Substitutions in an antibody Fv designed against a bacterial multi-ubiquitin domain-containing protein

Target sequence: MTSRDADKGFDIIVNGTNHSVPNDEVSFDQVVDIAYPSGGRGPLITYTVDFYNGAGRPPEGKLTKDQKAKIKDGTVFNVTRTDRS

Starting Fv (heavy chain H: and light chain L:, each numbered sequentially; unprefixed residues are the target's): VH: DVQLQESGPSLVKPSQTLSLTCSVTGDSVADNHGSWIRKFPGNRLEYMGYVLTEEAKFYNPSLKSRISITRDTSKNQYYLDLNSVTTEDTATYYCANNLLKYWGQGTLVTVSA VL: DIVLTQSPATLSVTPGNSVSLSCRASQSVGSFLHWYQQKSHESPRLLIKAASRRMSGIPSRFSGSGSGTDFTLSINSVETEDFGMYFCQQGYTVPYTFGGGTKLEIK

Here is the predicted structure of the unmutated complex.
């Protein structure tokens, strides 16, 4: 494997930690899995995803389950997991 | 070309609030992280924190009770307020954006009675 | 906080020779390690992002390598304009932290 390909990935911040992703968009589920890799899914589990400094317009907002966010280096996601079980 | 420039007082007395402004040209503060970094005598750099929006900020825990970082998108500026300063806060203060790609020239702030 | 240890503290070199600067992290930062140059009376300048991504406008004699905890900045055929301080910075997790620096000086 060669050195990291500088022009192919995007560096995003999820809950204060950087992650590299290959595409200029991320989905709700991708971000949730980055933030909570063992967090699971279920009727009593809610994820809230806020984003900032995105590449789209508006550059900030909430990411809902059926949406993707356009990203750039430095796009921030804050993911909250709520378990009501 | 993106340019950042710090402005504010060069001398602050202990217990006062240090307030600095970062003026940005060539890019929008609405589309970037606004960061503050300081360099102490002896070449030690400390990341102080960032602002994205009023709801999305990070402050270094070492400064959390004393620091406020804000922005004004209409003036295209970032701000640093550091309250209750001591002589240990003497440093060169830098603003930066785009995850520390672009830096201001730096401004030396001396805290002295 | 993640501690970055740079070595050596000072590196004396004759122009035309090549050098390597070391940065070691107290825990893995993946590839999120950045290199800056700071000359006297100037602000830091980002040279290398993400361990090995050279920034636009940075001469090809600068290169970076490493991942995890051990990182190297290499300067092939040092030029007189290269003398100054070099800092590494981890951008993996907040608070971001900097190394103590390596001073590159003329021999």
């Amino acid at each position: 494997m060669t050195s990291r390909d500088a022009d192919k990935g995007f560096d995003i911040i999820v809950n204060g930690t950087n992650h590299s992703v290959p595409n200029d968009e991320v989905s709700f589920d991708q971000v949730v899995d980055i933030a909570y890799p063992s967090g699971g899914r279920g009727p009593l589990i809610t994820y809230t995803v806020d984003f900032y400094n995105g590449a789209g317009r508006p550059p900030e907002g909430k990411l809902t389950k059926d949406q993707k966010a356009k990203i750039k280096d430095g796009t921030v996601f804050n993911v909250t997991r709520t378990d009501r079980s | 070309d993106v340019q950042l420039q710090e402005s504010g007082p060069s001398l602050v007395k202990p217990s006062q609030t240090l307030s600095l402004t970062c003026s940005v040209t060539g890019d929008s503060v609405a589309d970037n992280h606004g960061s503050w970094i300081r360099k102490f005598p002896g070449n030690r750099l400390e990341y102080m924190g960032y602002v994205l929006t009023e709801e999305a900020k990070f402050y270094n825990p070492s400064l959390k009770s004393r620091i406020s970082i804000t922005r004004d998108t209409s003036k295209n500026q970032y701000y640093l307020d550091l309250n209750s300063v001591t002589t240990e806060d003497t440093a060169t203060y830098y603003c930066a954006n785009n995850l520390l790609k672009y830096w201001g020239q730096g401004t030396l702030v001396t805290v002295s009675a | 906080d993640i501690v970055l240890t740079q070595s050596p503290a000072t590196l004396s070199v004759t122009p035309g020779n090549s050098v390597s600067l070391s940065c070691r992290a107290s825990q893995s930062v993946g590839s999120f390690l950045h290199w800056y140059q700071q000359k006297s009376h100037e602000s830091p300048r980002l040279l290398i992002k993400a361990a090995s991504r050279r920034m636009s406008g940075i001469p090809s004699r600068f290169s970076g390598s490493g991942s995890g905890t051990d990182f190297t900045l290499s300067i092939n055929s040092v030029e007189t304009e290269d003398f100054g301080m070099y800092f590494c910075q981890q951008g993996y997790t907040v608070p971001y932290t900097f190394g103590g620096g390596t001073k590159l000086e003329i021999k």

All structures and binding outcomes described here were computed by a model, not measured.

1. Compared with the parent, initially the starting Fv, the design carrying L:Tyr92Gly showed a predicted loss of affinity. In CDR-L3, L:Tyr92 had packed against Thr17 and formed a backbone-to-backbone hydrogen bond with Asn18. The variant could not be placed reliably on the target. Glycine removes the ring and probably loosens the backbone that makes this bond.

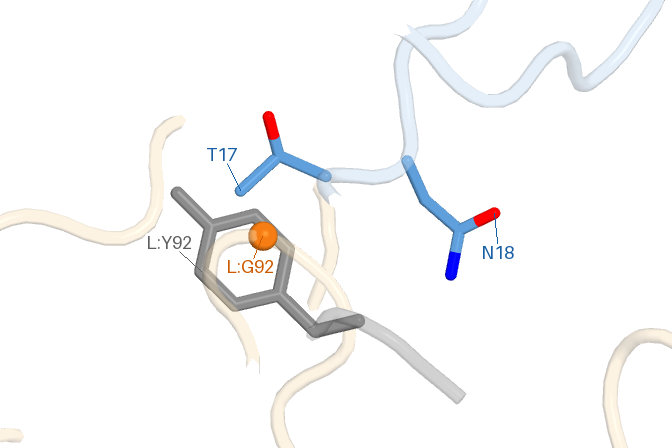
L:Tyr92Gly beside target Thr17 and Asn18, with the old side chain gray, the new one orange and target residues blue. Throughout, dashed lines are the polar contacts of just the one model drawn; the text goes by what most predictions agree on, which may be fewer bonds.

2. For L:Thr93Tyr, predicted affinity was lower than the parent's. L:Thr93 had hydrogen-bonded to Thr17 and the Gly16 backbone while resting against Thr17. No dependable pose emerged, but a long aromatic side chain may fit poorly where a compact, branched one sat.

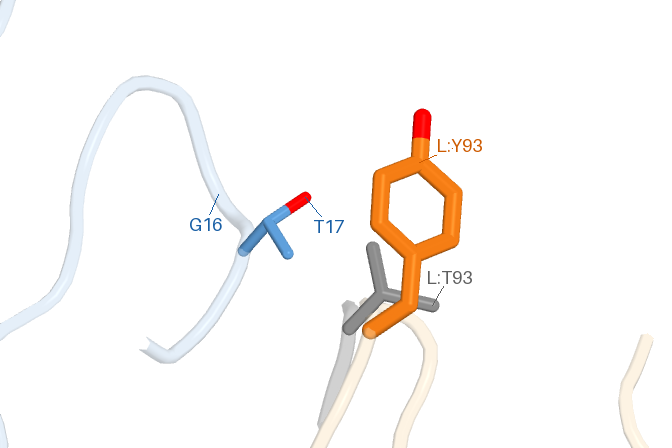
L:Thr93Tyr with target Gly16 and Thr17.

3. The substitution L:Tyr92Trp led to a decline in predicted binding, and the new contacts were unresolved. Since both glycine and a larger ring fared worse, the site beside Thr17 appeared to suit tyrosine's particular size and shape.

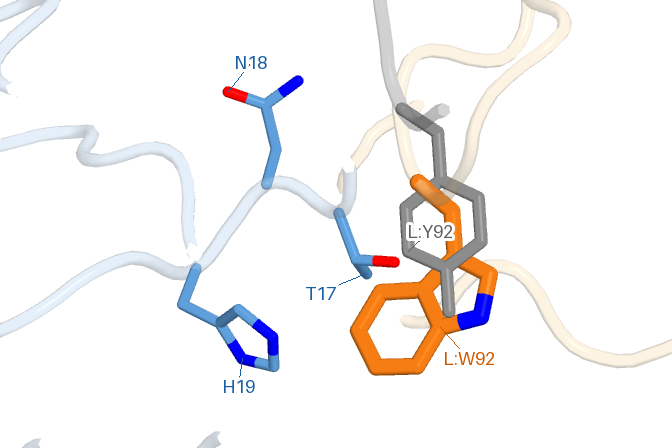
L:Tyr92Trp with target Thr17, Asn18 and His19.

4. Carrying L:Lys49Gly, the Fv was expected to attach less firmly. This framework lysine had formed a salt bridge with Asp73, which glycine cannot supply. The variant's placement was uncertain, but the missing charge pair was a plausible cause.

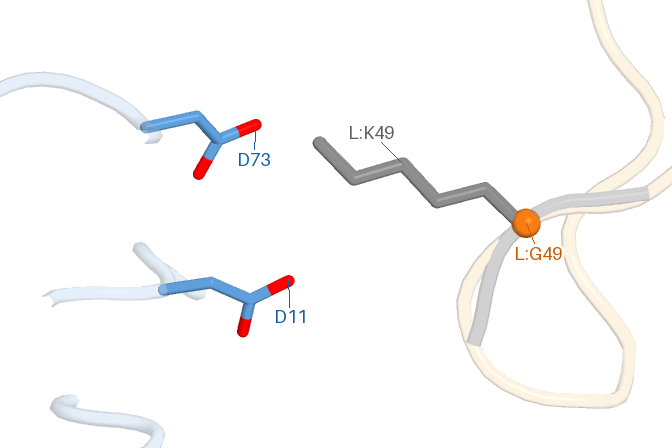
L:Lys49Gly overlaid on the parent's pose, with target Asp11 and Asp73.

5. H:Ala56Phe was predicted to leave the Fv less able to bind. In CDR-H2, H:Ala56 had lain against Tyr52, a target strand residue. No convincing complex formed in the model, and the phenyl ring may have needed more room than the methyl group it replaced.

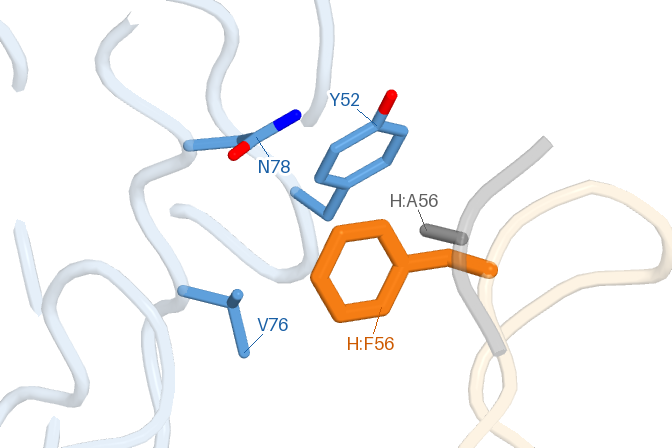
H:Ala56Phe with target Tyr52, Val76 and Asn78.

6. Relative to the parent, L:Thr93Gly showed a computed loss of affinity and had no settled pose. Glycine cannot reproduce threonine's side-chain contacts at Gly16 and Thr17. Together with design 2, this suggested a preference for a moderately sized, β-branched residue, which would also favor an extended backbone.

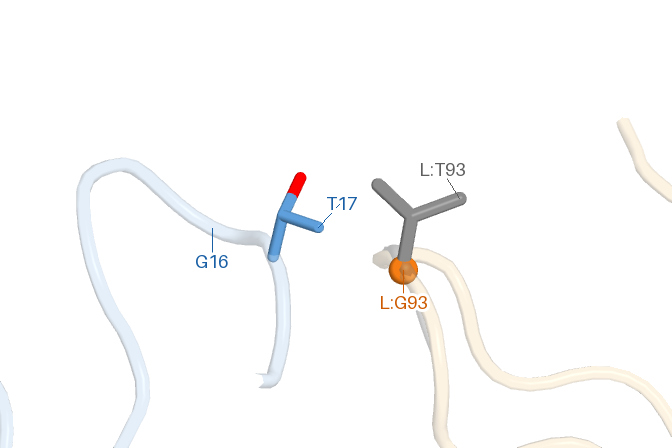
L:Thr93Gly overlaid on the parent's pose, with target Gly16 and Thr17.

7. For H:His33Met, predicted affinity was higher, and this design became the parent. The CDR-H1 histidine had hydrogen-bonded to the Gly74 backbone. Methionine gave up that bond and only grazed Ile13, Asn53 and Val76, while H:Leu99 in CDR-H3 gained packing against Asp73. A flexible, nonpolar side chain may have suited this partly hydrophobic patch and let the neighboring loop settle closer.

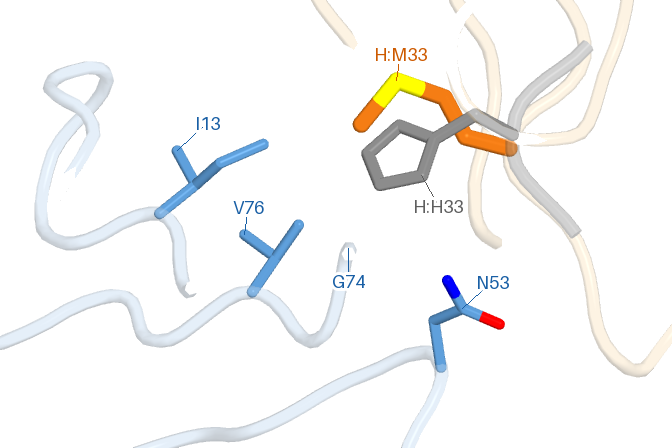
H:His33Met with target Ile13, Asn53, Gly74 and Val76.

8. The pair H:Leu52Met/L:Val94Phe brought a steep decline in predicted binding. H:Leu52 had packed against Tyr52 and Val76, and L:Val94 had lain against Gly16, sharing a backbone hydrogen bond with it. Both replacements were hydrophobic, so altered shape was a possible cause. Without a reliable pose or single substitutions, their effects could not be separated.

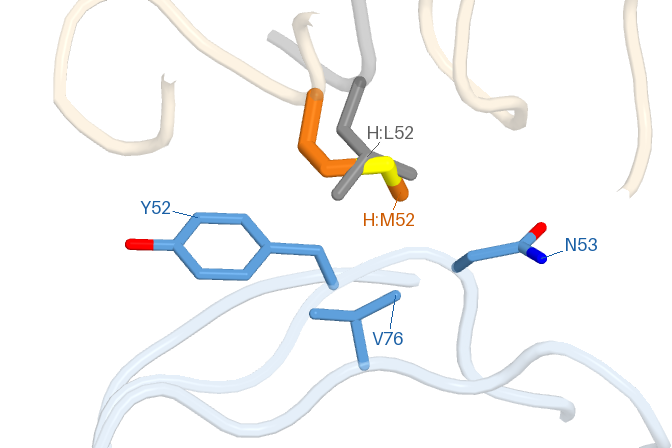
H:Leu52Met with target Tyr52, Asn53 and Val76.

9. Carrying L:Phe32Trp/L:Tyr92Asp, the Fv was expected to attach far less firmly. L:Phe32 in CDR-L1 had covered Asp11, Asn18 and His19, next to the L:Tyr92 contact with Thr17. The new arrangement was undetermined. Enlarging one ring or exchanging the other for a carboxylate could each have disturbed the fit along this target strand.

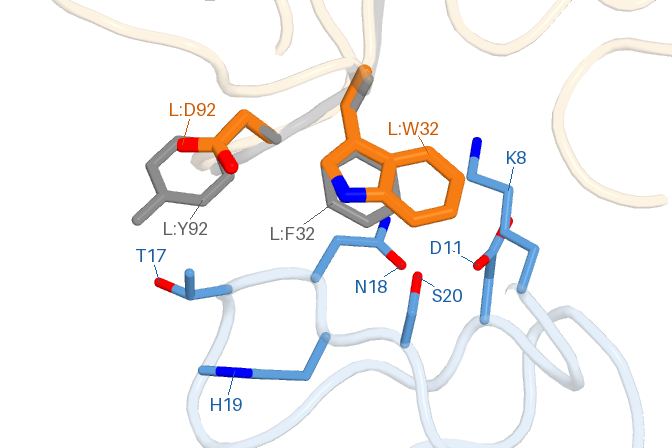
L:Phe32Trp/L:Tyr92Asp overlaid on the parent's pose, with target Asp11, Thr17, Asn18, His19 and Ser20.

10. H:Leu52Trp/L:Val94Glu was predicted to leave the Fv much less able to bind, and no trustworthy pose was found. Tryptophan may have crowded Tyr52 and Val76, while glutamate put a charge where valine had packed against Gly16. As in design 8, neither substitution could be singled out.

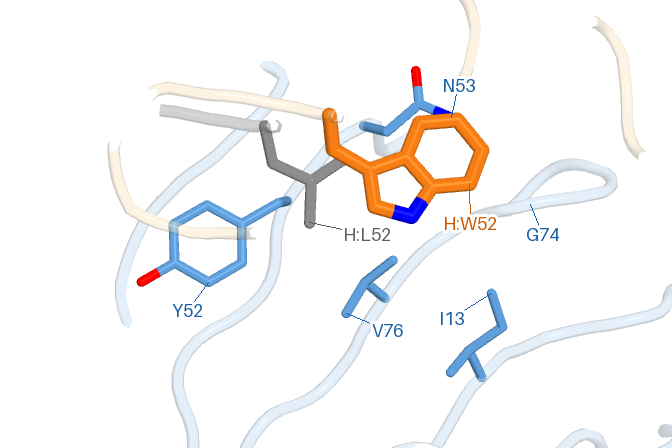
H:Leu52Trp with target Ile13, Tyr52, Asn53, Gly74 and Val76.

11. Against the parent, H:Ala56Pro showed a predicted loss of affinity, with its contacts unresolved. Proline restricts the backbone and removes an amide hydrogen, which may have reshaped CDR-H2 beside Tyr52. Alanine thus ranked above both a bulkier and a more rigid replacement.

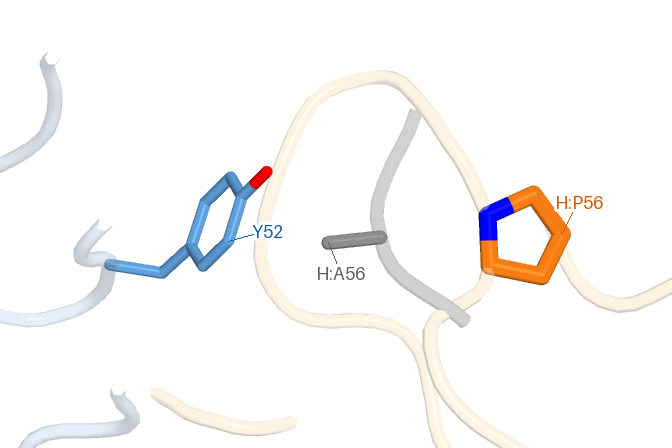
H:Ala56Pro overlaid on the parent's pose, with target Tyr52.

12. For H:Leu99His, computed affinity was lower. The leucine had packed against Asp73 and Gly74 in a target loop. The variant gave no clear binding geometry, but a flat, polar imidazole may have filled that space less well, despite its potential to pair with an aspartate.

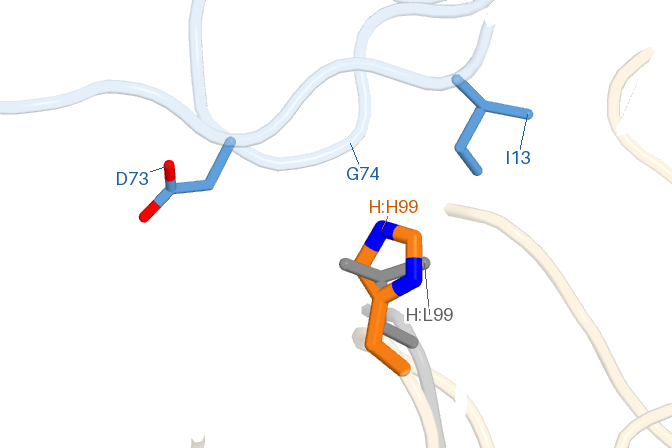
H:Leu99His with target Ile13, Asp73 and Gly74.

13. The substitution L:Arg53His produced a large decline in predicted binding. In the parent, this CDR-L2 arginine formed a salt bridge with Asp11, although it also lay near the like-charged Lys8. Histidine is shorter and mostly neutral, so it probably could not keep the bridge, though the model was too uncertain to confirm this.

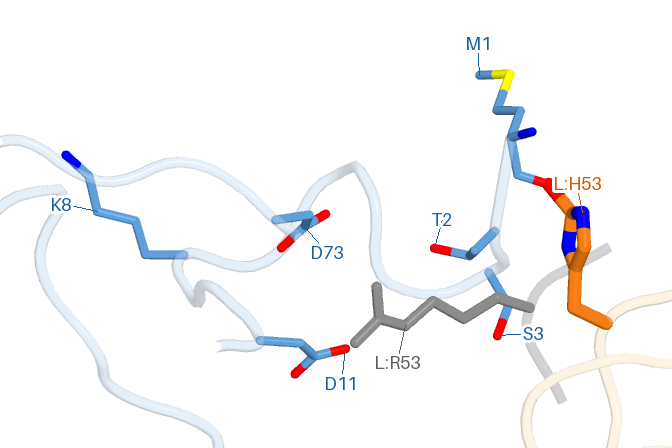
L:Arg53His with target residues including Lys8, Asp11 and Asp73.

14. Carrying H:Glu54Ile/L:Val94Thr, the Fv was expected to attach much less firmly and lacked a well-defined pose. H:Glu54 in CDR-H2 had made no consistent target contact, and threonine kept valine's shape while adding a hydroxyl near Gly16. The contacts did not explain so large a loss, and either substitution may have contributed.

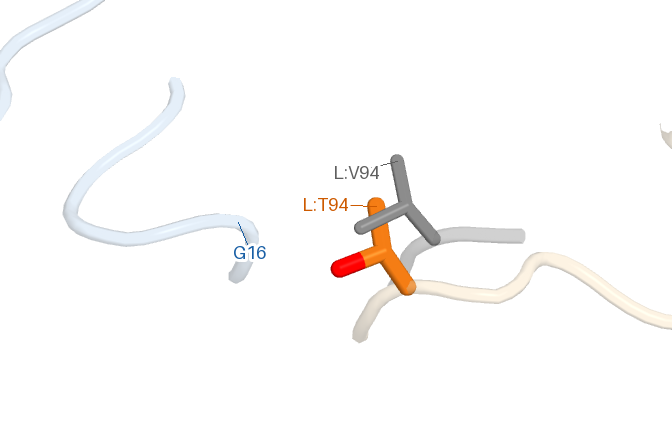
L:Val94Thr with target Gly16.

15. H:Asp31Asn/H:Asn32Asp was predicted to leave the Fv better able to bind, and it became the parent. H:Asp31 had made a salt bridge with Arg57 and a backbone hydrogen bond to Lys72, whereas H:Asn31 only brushed Asn53, Pro59 and Lys72. H:Asp32, like the asparagine before it, made marginal contact with Asn53. The swap moved a negative charge one position along CDR-H1, but the contacts did not account for the gain.

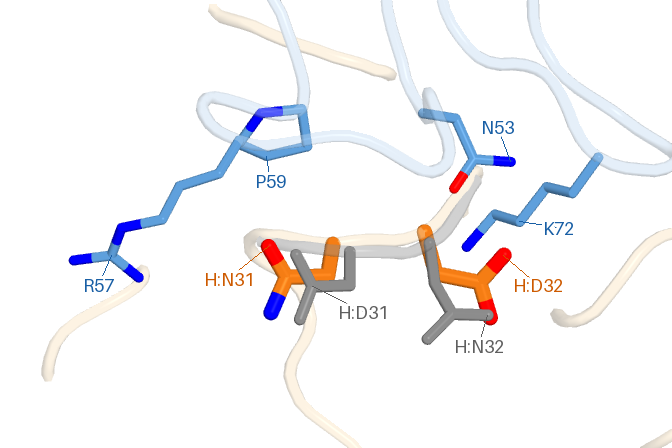
H:Asp31Asn/H:Asn32Asp with target Asn53, Arg57, Pro59 and Lys72.

16. Compared with the parent, L:Thr93Ile/L:Val94Ile showed a predicted gain in affinity and was carried forward. L:Ile93 lost threonine's hydrogen bonds and touched Gly16 and Thr17 only lightly, while L:Ile94 kept the packing and backbone bond with Gly16. Neither substitution was tested alone. Both preserved β-branching, so loop shape may have mattered more in designs 2 and 6 than the threonine hydroxyl.

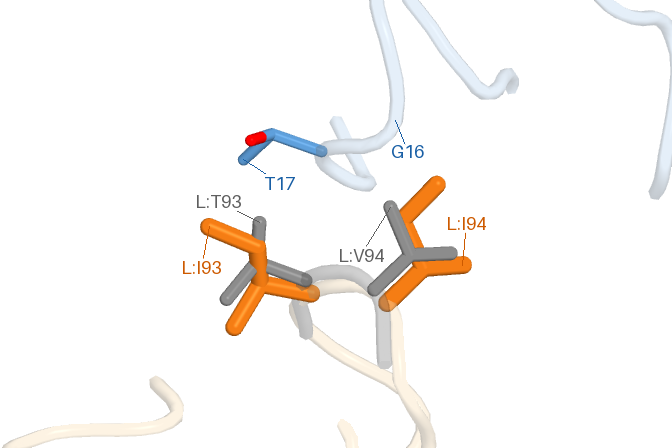
L:Thr93Ile/L:Val94Ile with target Gly16 and Thr17.

17. For H:Ala56Pro/L:Gly91Val, predicted affinity was far lower, and the complex could not be modelled with confidence. H:Ala56 had packed against Tyr52, and the L:Gly91 backbone had hydrogen-bonded to Asn18. Proline had already been unfavorable in design 11. Valine may have added crowding near Asn18, but its contribution was not isolated.

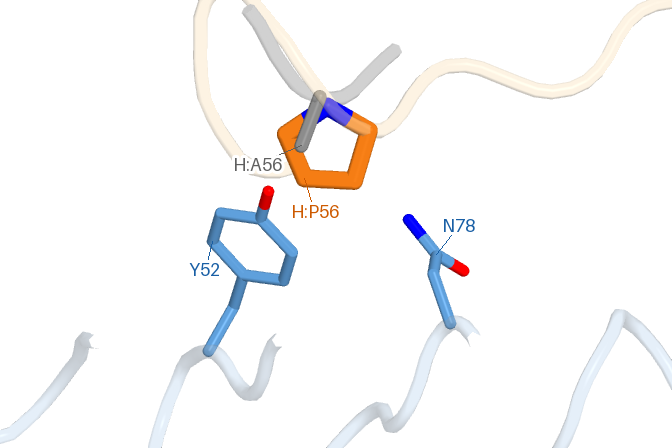
H:Ala56Pro with target Tyr52 and Asn78.

Design 16 was the best overall, combining H:Asp31Asn/H:Asn32Asp/H:His33Met/L:Thr93Ile/L:Val94Ile. Its predicted binding was far better than that of the starting Fv, and its interface was modelled with moderate confidence.

Final sequence: VH: DVQLQESGPSLVKPSQTLSLTCSVTGDSVANDMGSWIRKFPGNRLEYMGYVLTEEAKFYNPSLKSRISITRDTSKNQYYLDLNSVTTEDTATYYCANNLLKYWGQGTLVTVSA VL: DIVLTQSPATLSVTPGNSVSLSCRASQSVGSFLHWYQQKSHESPRLLIKAASRRMSGIPSRFSGSGSGTDFTLSINSVETEDFGMYFCQQGYIIPYTFGGGTKLEIK

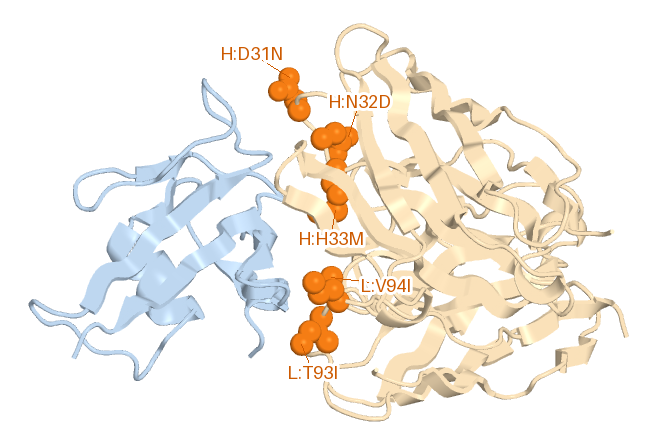
The final complex, with the target pale blue, the binder pale orange and side chains that differ from the start as orange spheres.

Along the target's Gly16 to His19 segment, the predictions favored backbone hydrogen bonds from L:Gly91, L:Tyr92 and L:Ile94, supported by the rings of L:Phe32 and L:Tyr92. Isoleucines at L:93 and L:94 were favored as a pair. Around Tyr52 and Val76, the best design retained compact packing by H:Leu52, H:Thr53 and H:Ala56. Near Lys72 to Gly74, the predictions favored the charge of L:Lys49 and nonpolar side chains at H:33 and H:99. They also favored the H:Asn31/H:Asp32 pair, with H:Asn31 making a backbone bond to Lys72 in the final model. Arginine was preferred to histidine at L:53, although its role was uncertain, since it ended up against the like-charged Arg4 without its Asp11 bridge.

The predictions disfavored glycine at L:49, L:92 or L:93, larger aromatic residues at L:92, L:93 or H:56, proline at H:56 and histidine at H:99. Replacements at H:52, L:32 and L:91, and aromatic or polar residues at L:94, were unfavorable in pairs but were never tested alone.